Researcher: The target is a bacterial PIN domain-containing protein: MTFLLDTNLLLWSVFERMRVPPAAVELLLDPSNDFVFSVASIWEVAIKSAKHPQTFFADAAKLRSSLLSLGYLELLIASEHAIASAGLPFHHRDPFDRLLVAQAIVEDLRLLTVDGGLTAYSSLIAAV

The starting binder is a nanobody: DVQLVESGGGLVQPGGSLRLSCAASGRTSDIYIMGWFRQAPGKEREFIGAITVDDGKTYYALSEKGRFTISRDNSKNTLYLQMNSLRPEDTAVYYCAANESAYDLSDDGAYWGQGTLVTVSS

This is the structural model for those sequences.
Amino acid sequence: MTFLLDTNLLLWSVFERMRVPPAAVELLLDPSNDFVFSVASIWEVAIKSAKHPQTFFADAAKLRSSLLSLGYLELLIASEHAIASAGLPFHHRDPFDRLLVAQAIVEDLRLLTVDGGLTAYSSLIAAV
Amino acid sequence: DVQLVESGGGLVQPGGSLRLSCAASGRTSDIYIMGWFRQAPGKEREFIGAITVDDGKTYYALSEKGRFTISRDNSKNTLYLQMNSLRPEDTAVYYCAANESAYDLSDDGAYWGQGTLVTVSS
Repeated sequence: MTFLLDTNLLLWSVFERMRVPPAAVELLLDPSNDFVFSVASIWEVAIKSAKHPQTFFADAAKLRSSLLSLGYLELLIASEHAIASAGLPFHHRDPFDRLLVAQAIVEDLRLLTVDGGLTAYSSLIAAV
Repeated sequence: DVQLVESGGGLVQPGGSLRLSCAASGRTSDIYIMGWFRQAPGKEREFIGAITVDDGKTYYALSEKGRFTISRDNSKNTLYLQMNSLRPEDTAVYYCAANESAYDLSDDGAYWGQGTLVTVSS
């Protein structure tokens, strides 16, 4: 099964492995599963590090290279993802989360998230 | 929740030294980073440095290189700030911060102490 991970799970799996929820760890260790990260998550981390250069310690380039070395696939942002995000109900205001949800729906991927509020968007959204 | 209580502030002469402590209590197993900030009167809050809980990696603001040392006692969940060669410009309220994220001590979701006043004056 192919999973798209939210930004927090990506950061935790690279920088804070002990924080990854047990249910997510079971999925990550199953060799039958494939994992995907979105450019949207890389961009979110880049924006945070630029906005808080002294107090945000995750590096976007290191995050990306670590995910690729772990075998994750990179999902680019297409116009149809951006267009679909505009059509989402306003359960959430975070543009990055909305884009991840839109990508999951358009690409028919399961989105793993630590934010249970996102499950309102689709049955493809799995809270862990 | 997590509570942070700073101590060790006070009046010190220029060139002196002071060690601040920050005791964490409550749900401390959820804390992955702790750090120090300060705020002088009329100025914005300034990052001093931080230490990660799991591996003890330290981060320092460039301006504090060499005079301040951050350390942590894992067994007591206590953060320390050793300040040497103090100057009048170091006069500020010093704040302890902690977060559930080892990579982020920005204001979003961090726990904060009430602060301890350090006055450097002759």

Where do they meet?

Modeller: All structures and binding effects here are computed predictions, not measurements. Numbering runs sequentially along each chain, without an antibody scheme. Binder Ile33, Phe47, Ala50 and Tyr59 surround target Phe57. CDR3 follows the target loop from His52 to Ala58 and also reaches the target's Leu11, Trp12, Glu16, Arg19 and Lys48.

Researcher: What happens with phenylalanine in place of Ile33 and tyrosine in place of Ser106? The originals touch target Phe57 and His52, respectively.

Modeller: The variant underperforms in silico, so the starting design remains the baseline. No reliable pose emerges; the larger rings may crowd the interface.

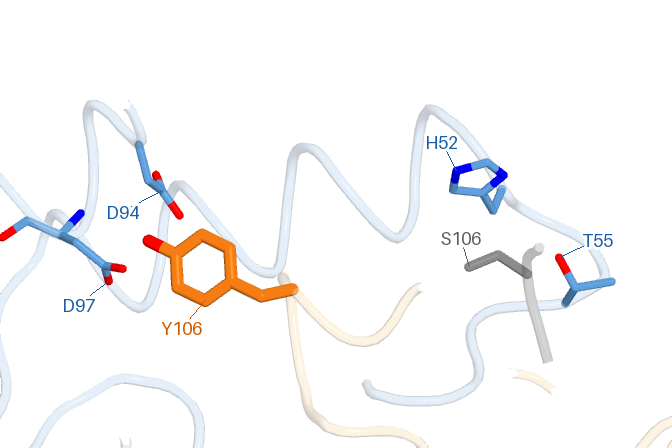
Tyrosine in place of Ser106, overlaid on the baseline pose near target His52 and Thr55, with the old side chain gray, the new orange and target residues blue. Each close-up shows one of several predicted models, with close polar atoms joined by dashes; the description keeps to bonds found in a majority of the models.

Researcher: And leucine in place of Tyr32, with arginine in place of Ser101? Tyr32 rests against target Arg19, while Ser101 grazes target Glu16 and Arg19.

Modeller: The pair is predicted to be deleterious and is dropped. Its placement is uncertain, though the new arginine might repel target Arg19.

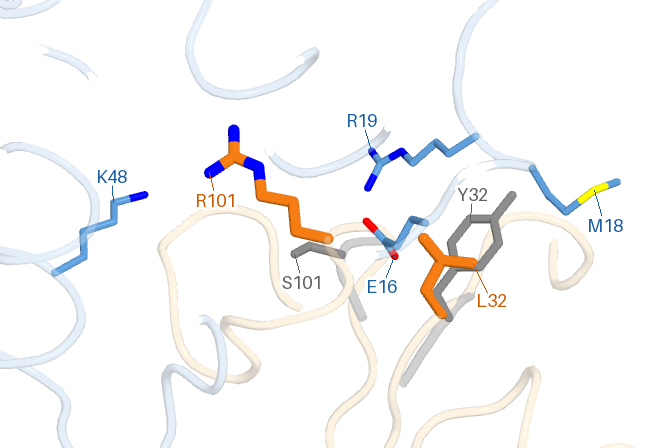
Arginine in place of Ser101 and leucine in place of Tyr32, overlaid on the baseline pose near target Glu16 and Arg19.

Researcher: What about proline in place of Tyr32 and threonine in place of Leu105, whose backbone hydrogen-bonds to that of target Thr55?

Modeller: This also underperforms the starting design in silico. There is no dependable pose to explain it, but either mutation could alter a loop's shape.

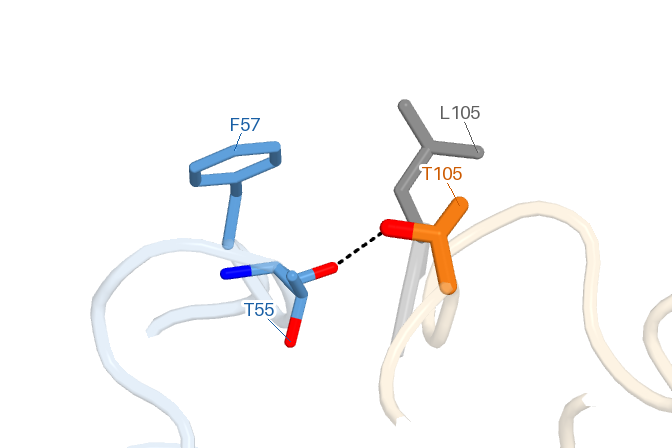
Threonine in place of Leu105, with target Thr55 and Phe57.

Researcher: How about glycine in place of Tyr32 and glycine in place of Asp55? Of these binder residues, only Tyr32 has a steady contact, with target Arg19.

Modeller: That outperforms by a wide margin in silico and becomes the baseline. Neither glycine steadily touches the target, but binder Ser106 gains a backbone-to-backbone hydrogen bond with target Thr55. Less bulk or more flexibility may let the loops settle, though neither mutation can be credited alone.

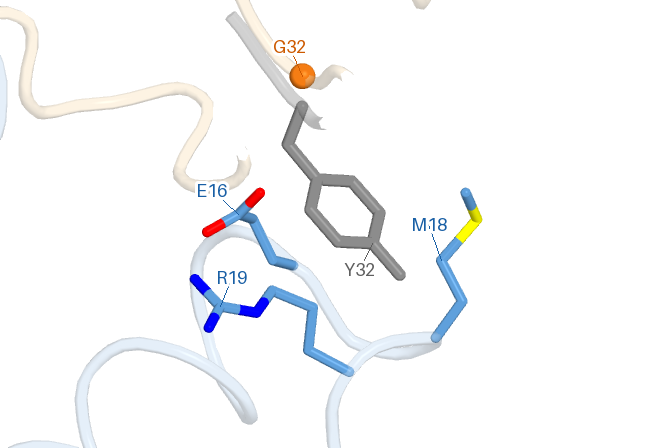
Glycine in place of Tyr32, with target Glu16, Met18 and Arg19.

Researcher: What of aspartate in place of Ser101 and serine in place of Asp107? Ser101 only brushes target Glu16 and Arg19, and Asp107 has no stable contact.

Modeller: These are predicted to be beneficial together, and both carry forward. Binder Asp101 hydrogen-bonds to target Trp12 and forms a salt bridge with target Arg19. Those gains plausibly outweigh its closeness to target Glu16, which is also negative, although Ser107 may contribute.

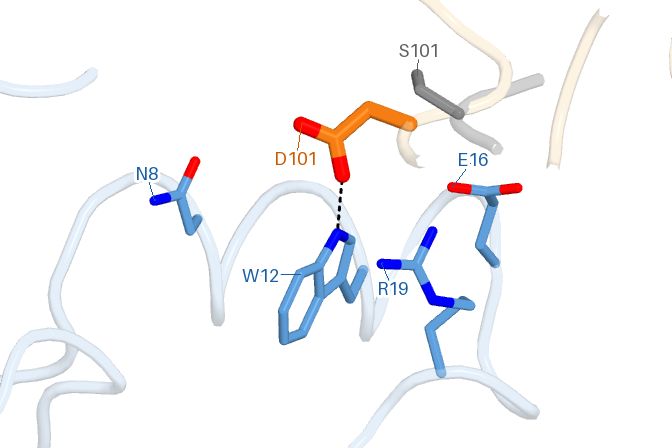
Aspartate in place of Ser101, with target Trp12, Glu16 and Arg19.

Researcher: Suppose that salt-bridging position changes, with tyrosine in place of Asp101, alongside glutamine in place of Tyr59, which lies against target Phe57?

Modeller: The prediction is strongly deleterious, so the baseline stands. Binder Gln59 still touches Phe57, and Tyr101 leans on target Trp12 and Arg19, but the hydrogen bond and salt bridge disappear. Packing probably substitutes poorly for those bonds, and losing the ring at 59 may also cost.

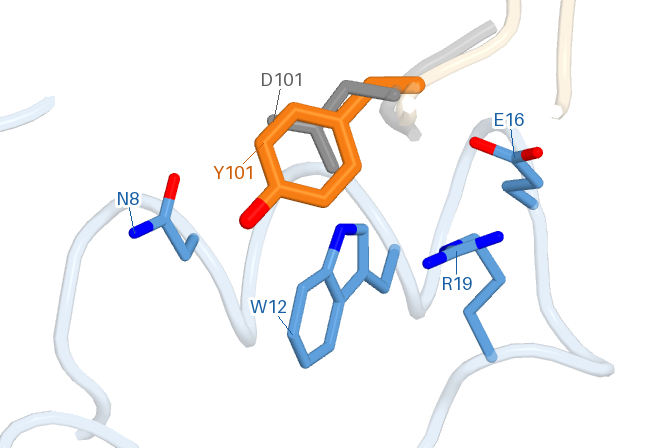
Tyrosine in place of Asp101, with target Trp12, Glu16 and Arg19.

Researcher: Take leucine in place of Gly32, leucine in place of Ile33 and phenylalanine in place of Tyr59. Gly32 skims target Glu16; the others contact target Phe57.

Modeller: The trio underperforms heavily in silico and is set aside, with no trustworthy pose. Restoring bulk at 32 might undo what glycine allows, but this trial doesn't isolate that.

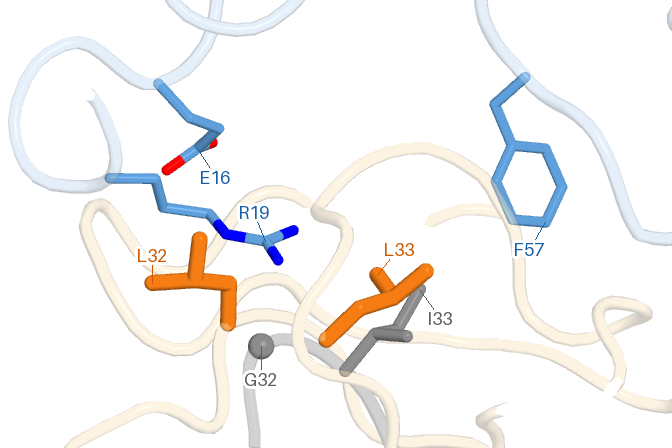
Leucine in place of both Gly32 and Ile33, with target Glu16, Arg19 and Phe57.

Researcher: What about lysine in place of Ala102, leucine in place of Tyr103 and lysine in place of Ser106? Ala102 contacts target Glu16, and Ser106 target His52 and Thr55. Tyr103 nestles among target Leu11, Trp12, Phe56 and Ala58, its backbone bonded to that of Phe57.

Modeller: They are predicted to be strongly deleterious and aren't kept. The binder cannot be placed confidently. Leucine may underfill the aromatic site, and long, charged lysines may fit poorly where small residues sit.

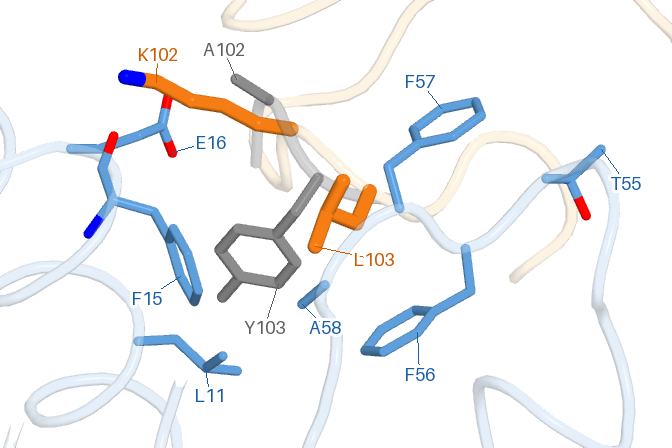
Leucine in place of Tyr103 and lysine in place of Ala102, overlaid on the baseline pose near target Leu11, Glu16 and Phe56.

Researcher: At two of those same contacts, how do phenylalanine in place of Tyr103 and glycine in place of Ser106 fare?

Modeller: In silico they greatly underperform, leaving the baseline unchanged. Binder Phe103 keeps the tyrosine's packing and backbone bond. Gly106 loses target His52 and the hydrogen bond to target Thr55, which it now scarcely reaches. A loosened loop is a plausible cause, though the missing tyrosine hydroxyl could matter too.

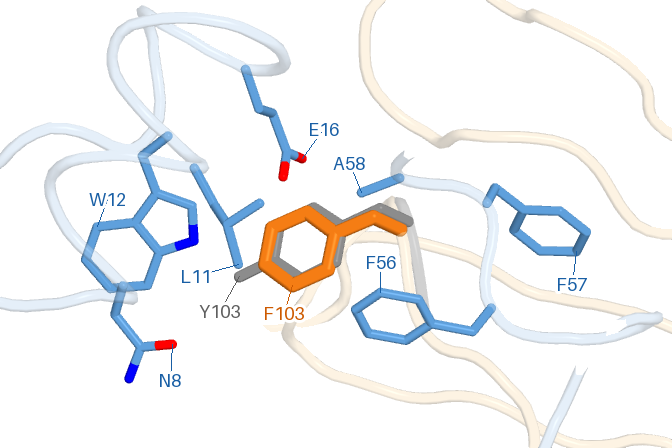
Phenylalanine in place of Tyr103, with target Leu11, Trp12, Phe56 and Ala58.

Researcher: And tryptophan in place of Tyr103 and asparagine in place of Ser106, plus aspartate in place of Tyr59, the neighbour of target Phe57?

Modeller: That combination is predicted to be highly deleterious and is discarded. Without a reliable pose, I can only suggest that tryptophan is too large, or that a charge suits the target's phenyl ring poorly.

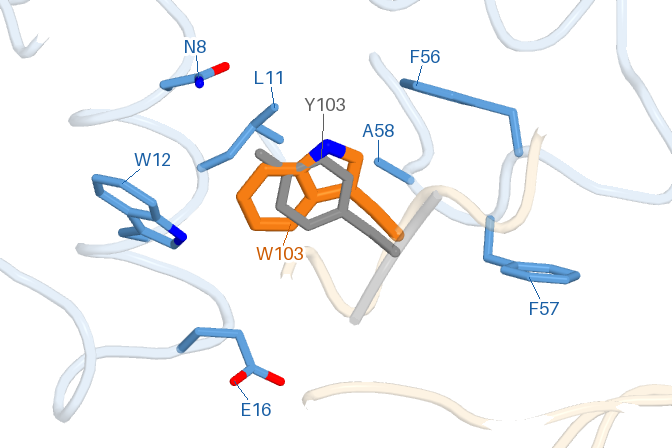
Tryptophan in place of Tyr103, with target Leu11, Trp12 and Phe56.

Researcher: Consider glutamine in place of Asp101, asparagine in place of Tyr103 and tyrosine in place of Asp104. The first bonds to target Trp12 and Arg19; the other two both touch target Phe56.

Modeller: The variant underperforms severely in silico, and the baseline holds. Its contacts are unresolved, but removing both a salt-bridging charge and a well-packed ring could be costly.

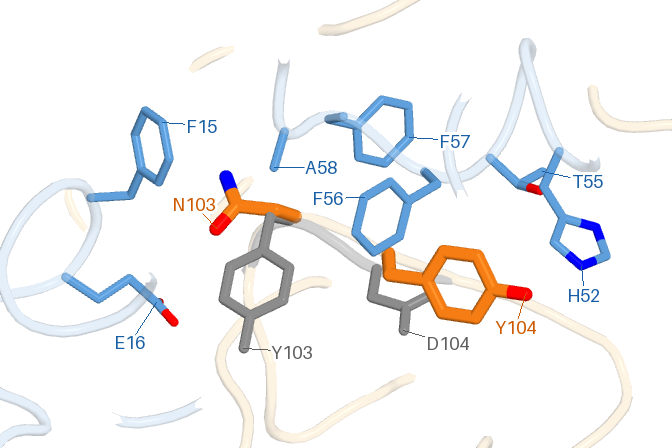
Asparagine in place of Tyr103 and tyrosine in place of Asp104, overlaid on the baseline pose near target Glu16, Phe56 and Phe57.

Researcher: What about glutamine in place of Glu100 and asparagine in place of Asp104? Glu100 makes a salt bridge and a backbone hydrogen bond with target Arg19, while Asp104 rests on target Phe56.

Modeller: These amides are predicted to be deleterious and aren't retained. The backbone bond and Phe56 contact survive, but the salt bridge goes. Since the shapes hardly change, lost negative charge is the likely reason.

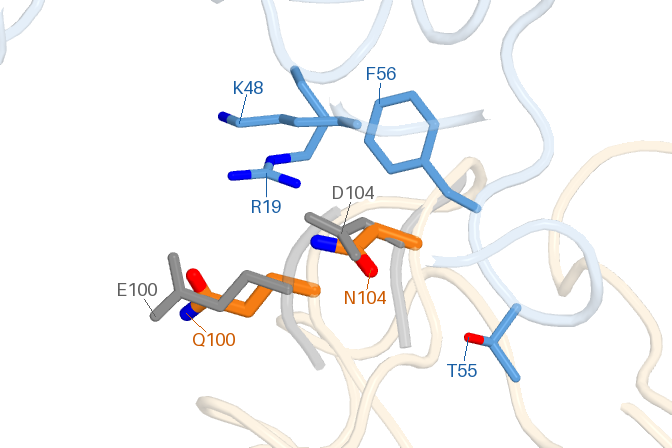
Asparagine in place of Asp104 and glutamine in place of Glu100, with target Arg19, Lys48 and Phe56.

Researcher: And leucine in place of Ile33 with valine in place of Tyr59, both originally against target Phe57?

Modeller: The pair underperforms by a large margin in silico and is dropped. Both new residues still touch Phe57, so the contacts don't explain the loss. Exact shape may matter beyond hydrophobicity.

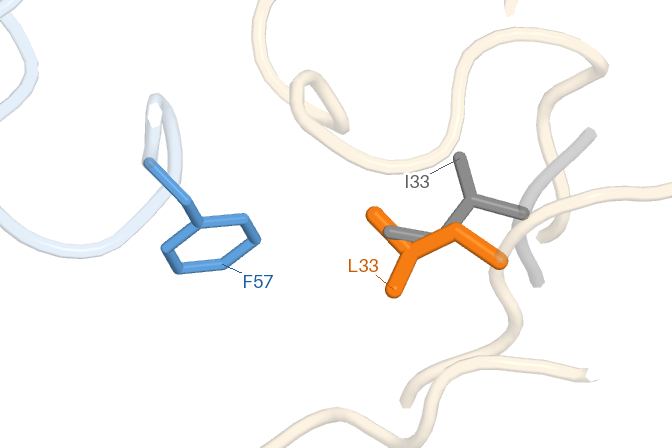
Leucine in place of Ile33, with target Phe57.

Researcher: How about tyrosine in place of Glu100, the partner of target Arg19, and leucine in place of Ser106, which contacts target His52 and Thr55?

Modeller: The predicted effect is deleterious, so the baseline stays. Binder Tyr100 hydrogen-bonds to and lies against target Arg19, and binder Asp30 gains a backbone hydrogen bond to it. However, the salt bridges from binder positions 100 and 101 vanish, and Leu106 keeps only packing against target Thr55. The new contacts apparently don't repay those losses.

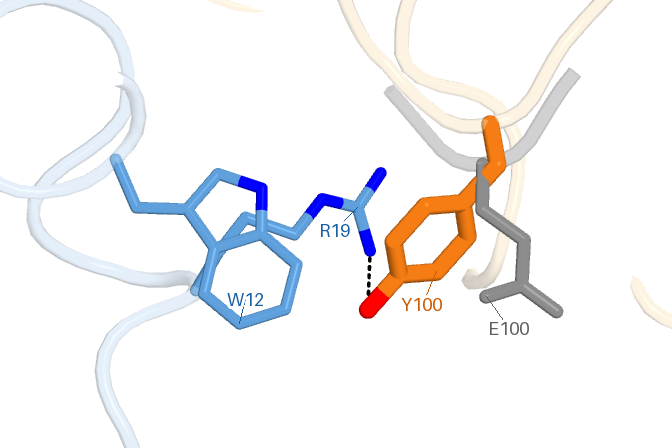
Tyrosine in place of Glu100, with target Trp12 and Arg19.

Researcher: What happens with serine in place of Asp30, aspartate in place of Gly109 and valine in place of Ala110? None of the originals steadily touches the target.

Modeller: This variant outperforms in silico and becomes the baseline. The new residues make no lasting contact either, so the gain is unexplained; an indirect effect on loop shape is possible.

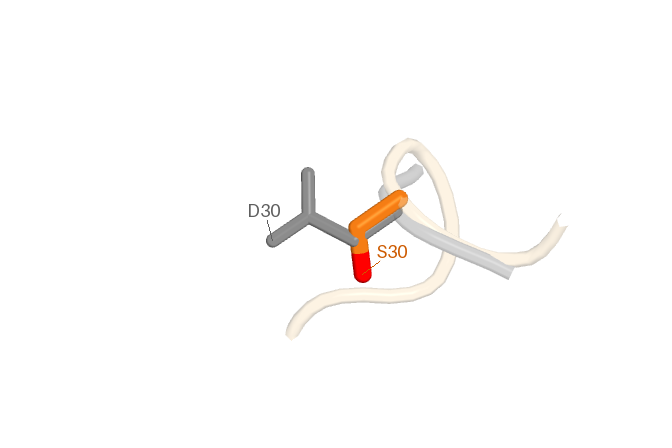
Serine in place of Asp30, with no target residue near enough to draw.

Researcher: Which design is best overall?

Modeller: The one carrying Ser30, Gly32, Gly55, Asp101, Ser107, Asp109 and Val110: DVQLVESGGGLVQPGGSLRLSCAASGRTSSIGIMGWFRQAPGKEREFIGAITVDGGKTYYALSEKGRFTISRDNSKNTLYLQMNSLRPEDTAVYYCAANEDAYDLSSDDVYWGQGTLVTVSS

It far outperforms the start in silico, and its predicted interface is moderately confident.

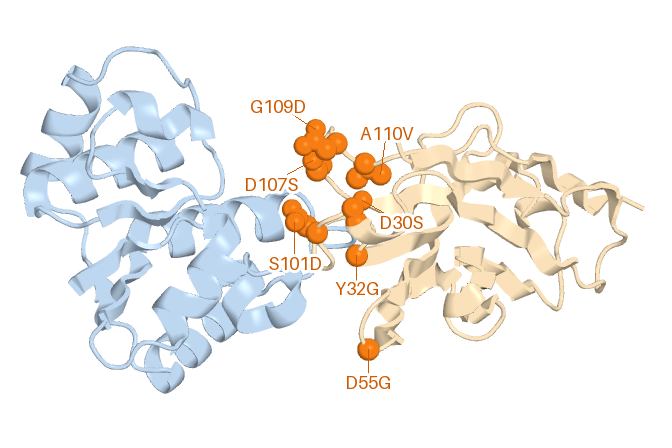
The whole final complex, with the target pale blue, the binder pale orange and side chains that differ from the start as orange spheres.

Researcher: So what does this target want from a binder?

Modeller: The predictions favor acidic residues at binder positions 100 and 101, facing target Arg19, and tyrosine at 103, against target Leu11, Trp12, Phe56 and Ala58. They favor keeping Ala102 beside target Glu16, Asp104 beside target Phe56, and Leu105 and Ser106 backbone-bonded to target Thr55. Binder Ile33, Phe47 and Tyr59 supply hydrophobic packing around target Phe57, and the glycine pair at binder positions 32 and 55 appears to help indirectly.

They disfavor neutralizing those acids, reshaping the side chains around Phe57, or replacing Tyr103 and Ser106. Every trial combines mutations, so each single-position preference remains an inference.